Engineer: The target is a DUF86 domain-containing protein from Bacteroidota, possibly just one domain of it: MNAETNKYLFDIQASIDTIISHLDGVTDLQHYKKDAKTIDAVERRLAIIGEALWKADKINNTLPITNKIKIIGLRHILVHDYDLIDDEAIWTICKKYLPVLKTEVMDILSKQ

The starting design is a 64-residue minibinder: DNDDEENREVRIILLSTMLRAYLRKFRVKMSPGEVERIIEAMRGLSDEEKEKLMKAFMKLVYGQ

Folding the sequences together gives this model.
Amino acid sequence: MNAETNKYLFDIQASIDTIISHLDGVTDLQHYKKDAKTIDAVERRLAIIGEALWKADKINNTLPITNKIKIIGLRHILVHDYDLIDDEAIWTICKKYLPVLKTEVMDILSKQ
Amino acid sequence: DNDDEENREVRIILLSTMLRAYLRKFRVKMSPGEVERIIEAMRGLSDEEKEKLMKAFMKLVYGQ
Repeated sequence: MNAETNKYLFDIQASIDTIISHLDGVTDLQHYKKDAKTIDAVERRLAIIGEALWKADKINNTLPITNKIKIIGLRHILVHDYDLIDDEAIWTICKKYLPVLKTEVMDILSKQ
Repeated sequence: DNDDEENREVRIILLSTMLRAYLRKFRVKMSPGEVERIIEAMRGLSDEEKEKLMKAFMKLVYGQ
């Protein structure tokens, strides 16, 4: 595995863990929607995740990451059209996709 | 089941957002009813077709 690819995978892992930490104690969507600092921090970390994944994909496009296109697509939205996606969508992505991505990244890194 | 339904819902949310980004970038005037009809048509696409469409939006809107 290319050392640069491993760096991006570690960045993804660290950013997912940071999001999990930010959401600790945020029990539901209604609490999330009222927490502007958490929203900003989560969206920043999702954009970092998507960029790291995009760069890793350019080096090795065979990484076994199920939701790759959706996660990269979300980064482009967050950077260029952040006003078009709502907090409910971000909340669902965090709850649905990040656990899967974390497992996939951990599996890839464990095989190095 | 619920995981499959949530996955389809997230995919359509992202596609809908990219459609609106496309309309804004290219200054396409479209009524809310027309937008909703396009979204419903996209919902009927296969998972593979939705992914191809998402890649096309990324290229057209973001230069990907």

Where does it sit?

Analyst: On a mostly helical surface. Binder helix 1 runs from target K96 and Y97, past K70 and I77, to D81, D83 and L84. Binder helix 3 and the tail cover target I69, G73, H76, H80 and W54. Every structure here, and every verdict on binding, is computed rather than measured.

Engineer: Binder V10, in helix 1, rests against target T92, I93 and Y97. Would V10I be expected to raise or lower binding?

Analyst: Raise it, most likely, so this design becomes the incumbent. Isoleucine touches the same residues, and its extra carbon probably fills that largely nonpolar patch better.

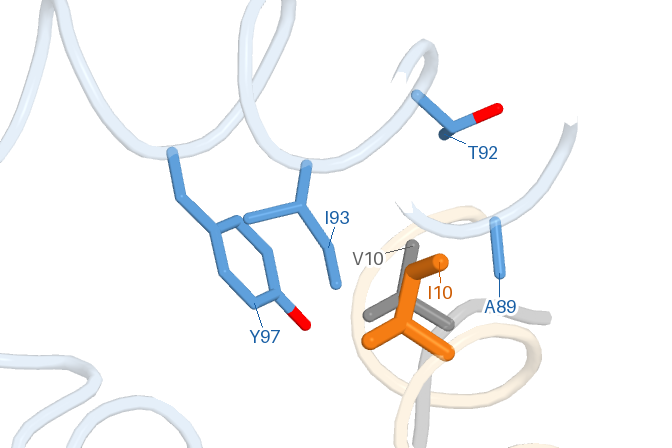
V10I beside target A89, T92, I93 and Y97, with the old side chain gray, the new one orange and target residues blue. Dashes in these pictures mark polar contacts in a single prediction; the text counts only contacts that most of the models share.

Engineer: Further along, binder T17 contacts target I77 and L84. Is T17Y a stronger binder?

Analyst: No, it's predicted to be far weaker. Tyrosine adds contact with target I85 and hydrogen bonds to D86, but binder Y62 loses its packing against target D81. The bulky ring may disturb the surrounding fit.

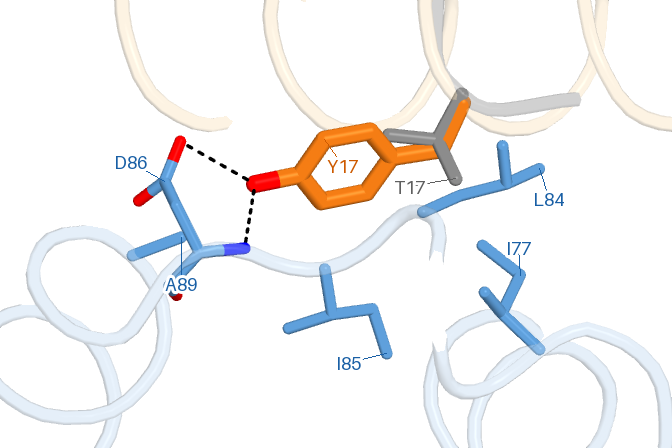
T17Y with target I77, L84, I85, D86 and A89.

Engineer: Binder E6, early in helix 1, forms a salt bridge with target K96. Would E6D outcompete the incumbent?

Analyst: Plausibly not; the models look evenly matched, and E6 stays. Aspartate keeps the salt bridge, so the shorter reach seems to cost little.

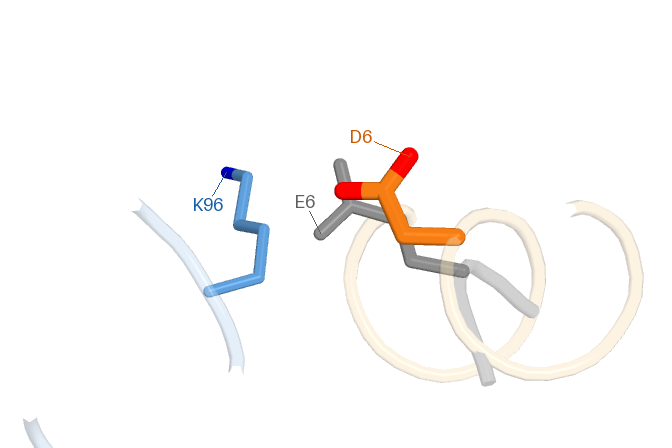
E6D with target K96.

Engineer: In binder helix 1, N7 hydrogen-bonds to target Y97, L14 lies against target K70, and A21 against target D81. What are N7P, L14N and A21E together likely to do to binding?

Analyst: Likely diminish it greatly, with no reliable placement predicted. Proline could disrupt the helix, asparagine removes a nonpolar surface, and glutamate faces a like charge, but the effects can't be separated.

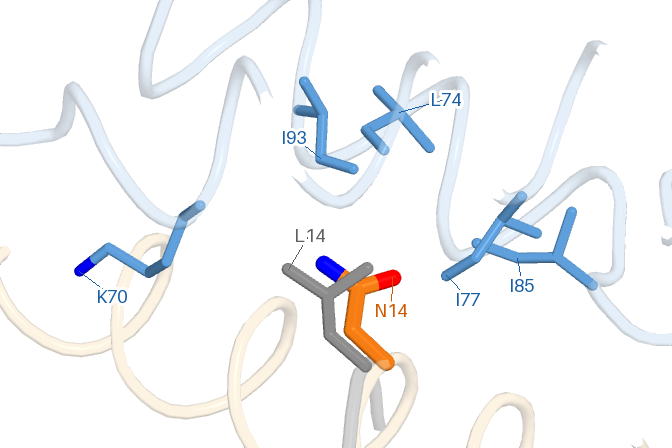
L14N, overlaid on the earlier design's pose, with target K70, L74, I77, I85 and I93.

Engineer: Next come A21M, E51Q and Q64Y. Binder A21 touches target D81, and E51 in helix 3 touches target I69. The terminal Q64 lies against target W54 and H76, hydrogen-bonding to the tryptophan. Should these go into affinity maturation?

Analyst: No; they're predicted to undermine binding severely. The modelled position is too uncertain to read contacts from. Larger side chains at 21 and 64 might crowd the interface, though no single mutation can be blamed.

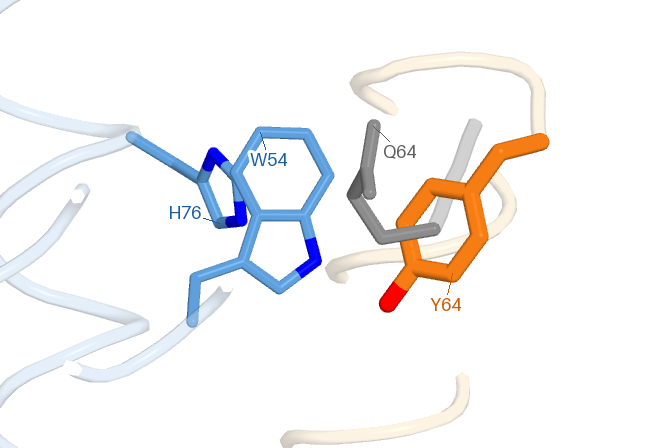
Q64Y, overlaid on the earlier design's pose, with target W54 and H76.

Engineer: Binder M58, in helix 3, lies across target I72, G73 and H76. What does M58V do to the strength of the complex?

Analyst: Weakens it sharply, in the prediction. Valine gives up those contacts and touches only target I69. Glycine leaves room on a helix surface, which long, flexible methionine can probably fill and short, branched valine cannot.

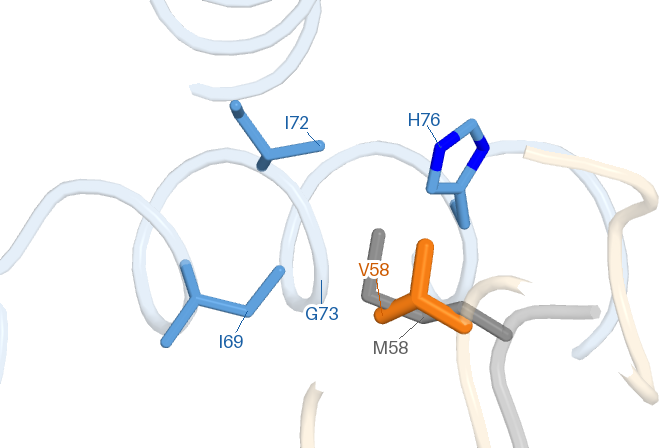
M58V with target I69, I72, G73 and H76.

Engineer: Back to binder N7 and its hydrogen bond to target Y97. Would N7L be expected to raise or lower binding?

Analyst: Neither; it would likely leave binding unchanged, so N7 stays. Leucine settles against target K96 and Y97, perhaps making up for the lost bond.

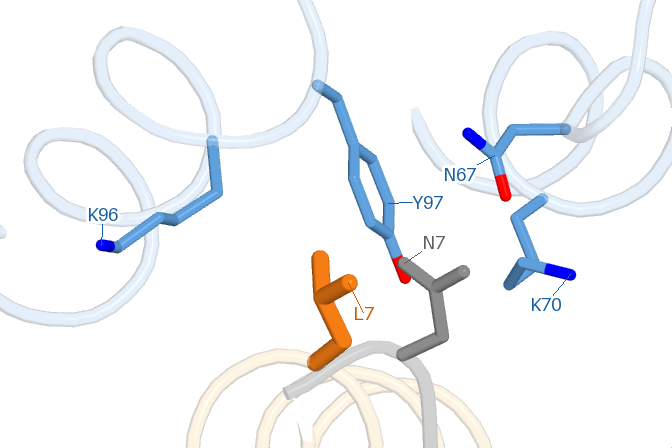
N7L with target N67, K70, K96 and Y97.

Engineer: Binder R24, late in helix 1, forms salt bridges with target D81 and D83 and leans on L84. Is R24S a stronger binder?

Analyst: No, it's predicted to be much weaker. Serine makes no lasting contact, and binder A21 loses touch with target D81. This acidic patch appears to need arginine's reach and positive charge.

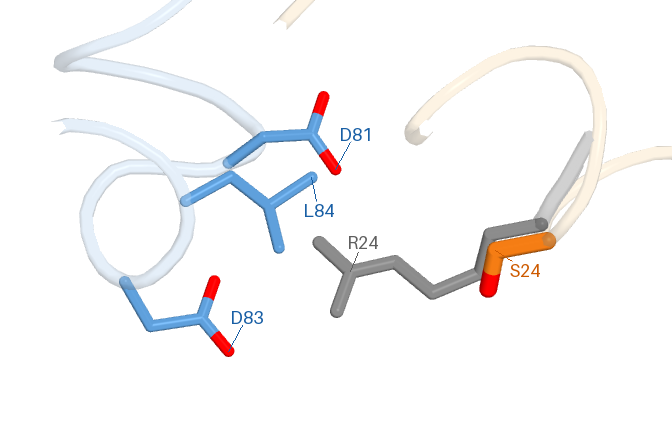
R24S with target D81, D83 and L84.

Engineer: Would N7D, replacing the binder's amide next to target Y97 with an acid, outcompete the incumbent?

Analyst: Plausibly not; they're predicted to be about level, and the incumbent stands. Aspartate keeps the hydrogen bond and touches target K96, while binder D3 gains a backbone hydrogen bond to that lysine. The additions bring no evident benefit.

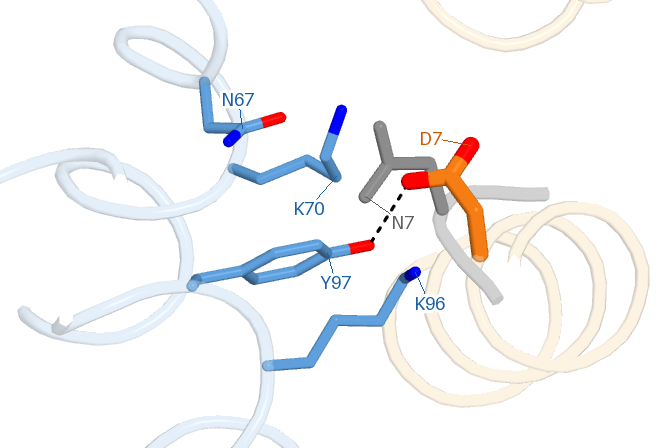
N7D with target N67, K70, K96 and Y97.

Engineer: Binder L14 contacts target K70, and Q64 contacts target W54 and H76. Binder Y62, in helix 3, sits against target H76, H80 and D81, hydrogen-bonding to the aspartate. What are L14E, Y62F and Q64N likely to do to binding?

Analyst: Likely diminish it drastically; the model finds no convincing complex. The design adds a charge, removes a hydroxyl and shortens the terminal side chain, and this result can't apportion the damage.

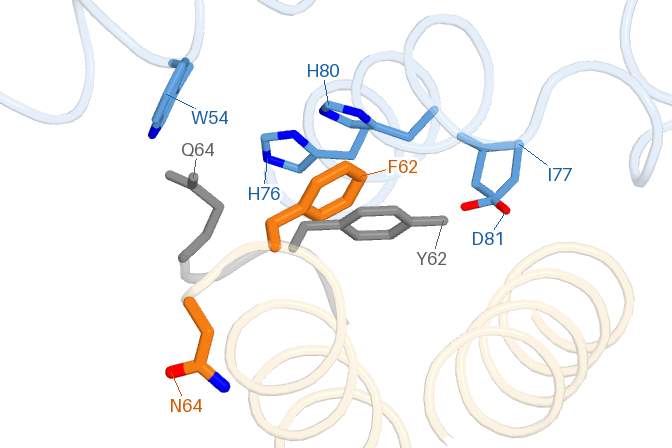
Y62F and Q64N, overlaid on the earlier design's pose, with target W54, H76, I77, H80 and D81.

Engineer: Should Y62H, a different ring on the binder facing target H76, H80 and D81, go into affinity maturation?

Analyst: No; it seems to undermine predicted binding badly. Histidine still touches both target histidines and hydrogen-bonds to D81, but no longer packs against it, and binder M54 loses target K70. The hydrogen bond alone seems insufficient, so ring size may matter.

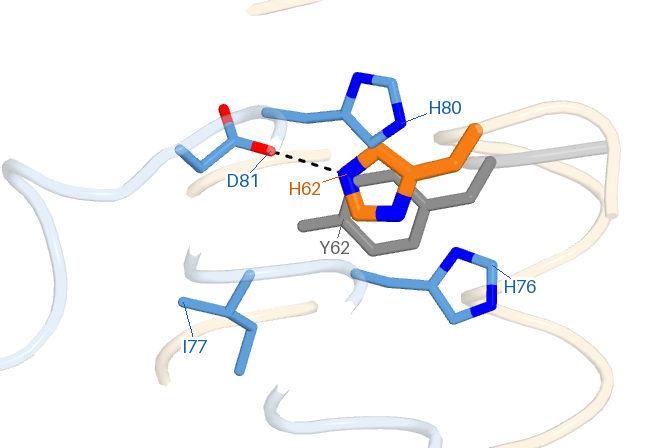
Y62H with target H76, I77, H80 and D81.

Engineer: Binder L14 lies along target K70. What does L14I do to the strength of the complex?

Analyst: Weakens it, according to the model. Isoleucine keeps that contact, but binder M58 loses target G73. Branching nearer the backbone may shift how the helices sit.

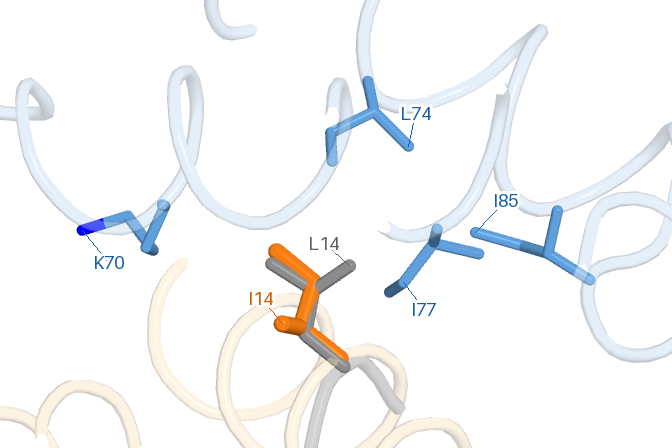
L14I with target K70, L74, I77 and I85.

Engineer: Would L14E alone, at that same binder contact with target K70, be expected to raise or lower binding?

Analyst: Lower it, most likely by a wide margin, and no dependable pose emerges. Glutamate could in principle pair with lysine, but target L74 and I77 are close, and burying a charge there is probably costly. This mutation alone could account for the earlier triple containing it.

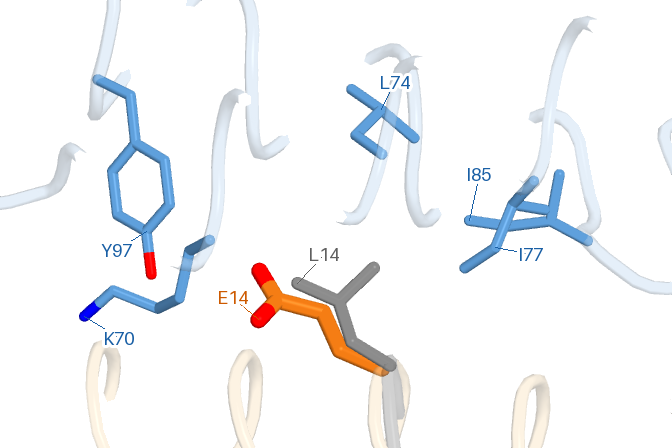
L14E, overlaid on the earlier design's pose, with target K70, L74, I77, I85 and Y97.

Engineer: Binder R11, in helix 1, sits near target K70, also positively charged. Is R11T a stronger binder?

Analyst: Yes, stronger in the prediction, and it becomes the incumbent. Threonine touches target K70 and hydrogen-bonds to it. Binder N7 now bonds to that lysine too, and binder I10 reaches target K96. Replacing repulsion with a polar partner is the likely explanation.

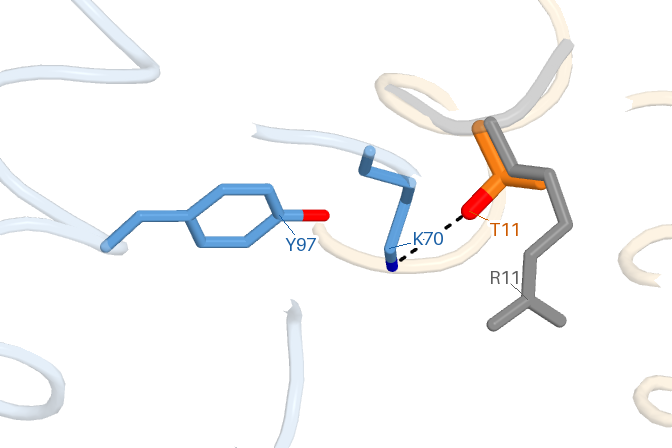
R11T with target K70 and Y97.

Engineer: Binder Y62 still contacts target H76 and H80 and hydrogen-bonds to D81. Would Y62F alone outcompete the incumbent?

Analyst: No, the prediction is that it would lose. Phenylalanine keeps the histidines and picks up target I77, but loses D81 entirely. Taken with Y62H, that suggests both tyrosine's ring and its hydroxyl contribute.

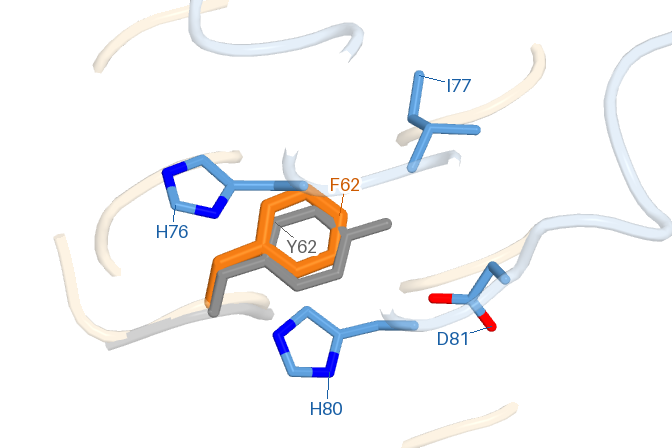
Y62F with target H76, I77, H80 and D81.

Engineer: Binder I13, in helix 1, only grazes target A89. Binder R24 pairs with target D81 and D83, and Q64 meets target W54 and H76. What are I13W, R24Q and Q64F likely to do to binding?

Analyst: Likely diminish it. Tryptophan reaches target L74, I85, D86 and A89, and phenylalanine stays against W54 and H76, but glutamine holds no stable contact. Given R24S, the lost salt bridges are a reasonable suspect, though the other mutations' effects remain unknown.

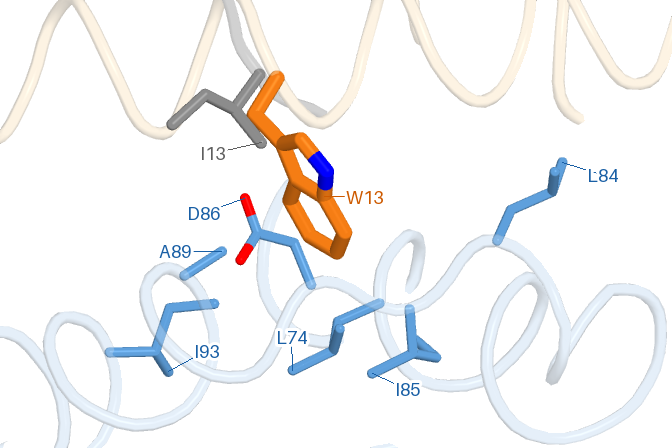
I13W with target L74, L84, I85, D86, A89 and I93.

Engineer: Binder E6 touches target T92 and pairs with K96, E51 touches target I69, and Q64 hydrogen-bonds to target W54 beside H76. Should E6V, E51L and Q64V go into affinity maturation?

Analyst: Yes; together they seem to boost predicted binding, giving a new incumbent. Binder V6 rests on target K96, L51 on target K70, and V64 on target W54 and H76. Nonpolar contact with lysine stems and rings may outweigh the lost salt bridge and hydrogen bond, but the credit belongs to the set.

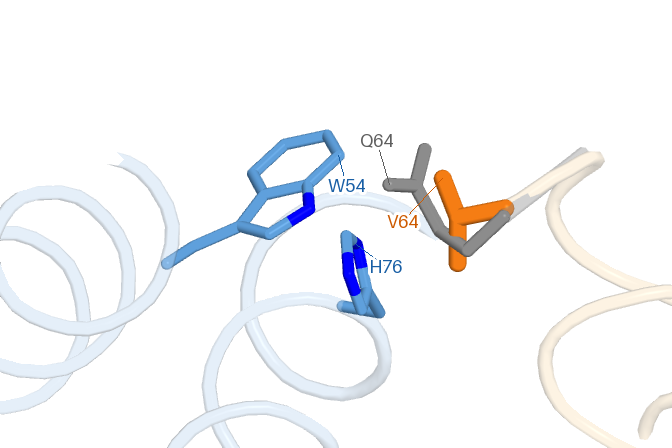
Q64V with target W54 and H76.

Engineer: Binder A21 sits against target D81. What does A21K do to the strength of the complex?

Analyst: Weakens it, in the model, despite a new salt bridge to target D81. Binder Y62 loses its packing on that aspartate, and binder L14 loses target L74. Lysine may crowd a spot already served by binder R24 and Y62.

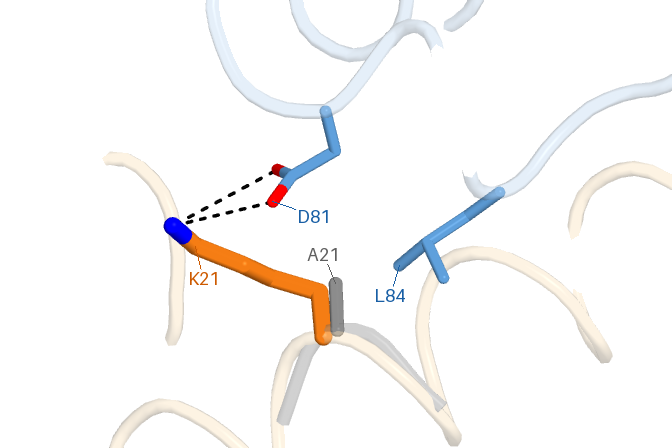
A21K with target D81 and L84.

Engineer: Binder N7 hydrogen-bonds to target K70 and Y97, while in helix 3, L51 touches target K70 and K55 touches target I69. Would N7D, L51E and K55L be expected to raise or lower binding?

Analyst: Neither; binding would likely be unchanged, so the incumbent stays. Binder D7 forms a salt bridge with target K70 and keeps Y97, while E51 and L55 both touch target I69. The mutations may each matter little, or they may cancel.

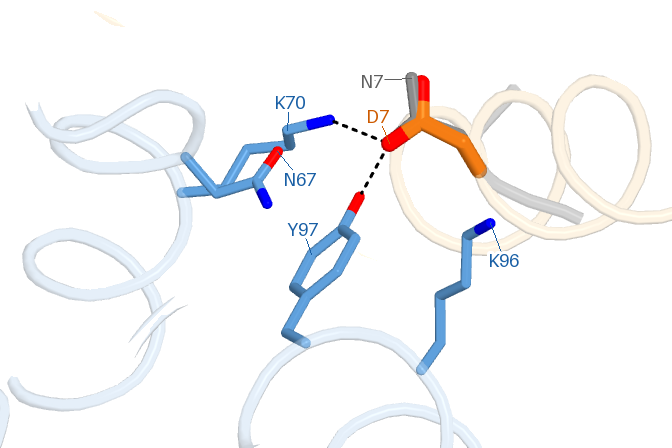
N7D with target N67, K70, K96 and Y97.

Engineer: Which design is best overall?

Analyst: The one carrying E6V, V10I, R11T, E51L and Q64V. It has a confidently modelled interface and is predicted to bind far better than the start: DNDDEVNREITIILLSTMLRAYLRKFRVKMSPGEVERIIEAMRGLSDEEKLKLMKAFMKLVYGV

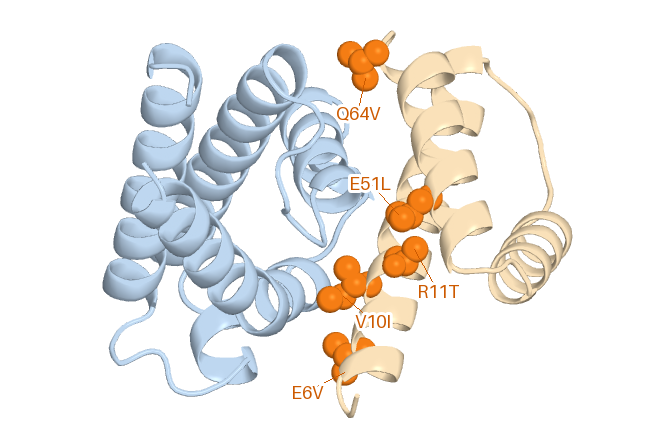
The whole final complex, with the target pale blue, the binder pale orange and side chains that differ from the start as orange spheres.

Engineer: So what does this target want from a binder?

Analyst: The predictions favor well-fitted nonpolar side chains: isoleucine at binder position 10 against target T92, I93 and Y97, leucine at 14 against target K70 and L74, and methionine at 58 over target I72 and G73. Around target D81, they favor arginine at binder position 24 and tyrosine at 62, with small residues at 17 and 21.

Beside target K70, they prefer threonine to arginine at binder position 11. Nonpolar residues at 6, 51 and 64 are favored as a group, while 7 accepts asparagine, aspartate or leucine.

They argue against charge at binder position 14, bulk at 17 or 21, and shorter side chains at 24, 58 or 62. A new hydrogen bond or salt bridge seems a poor trade when it unsettles the packing around it.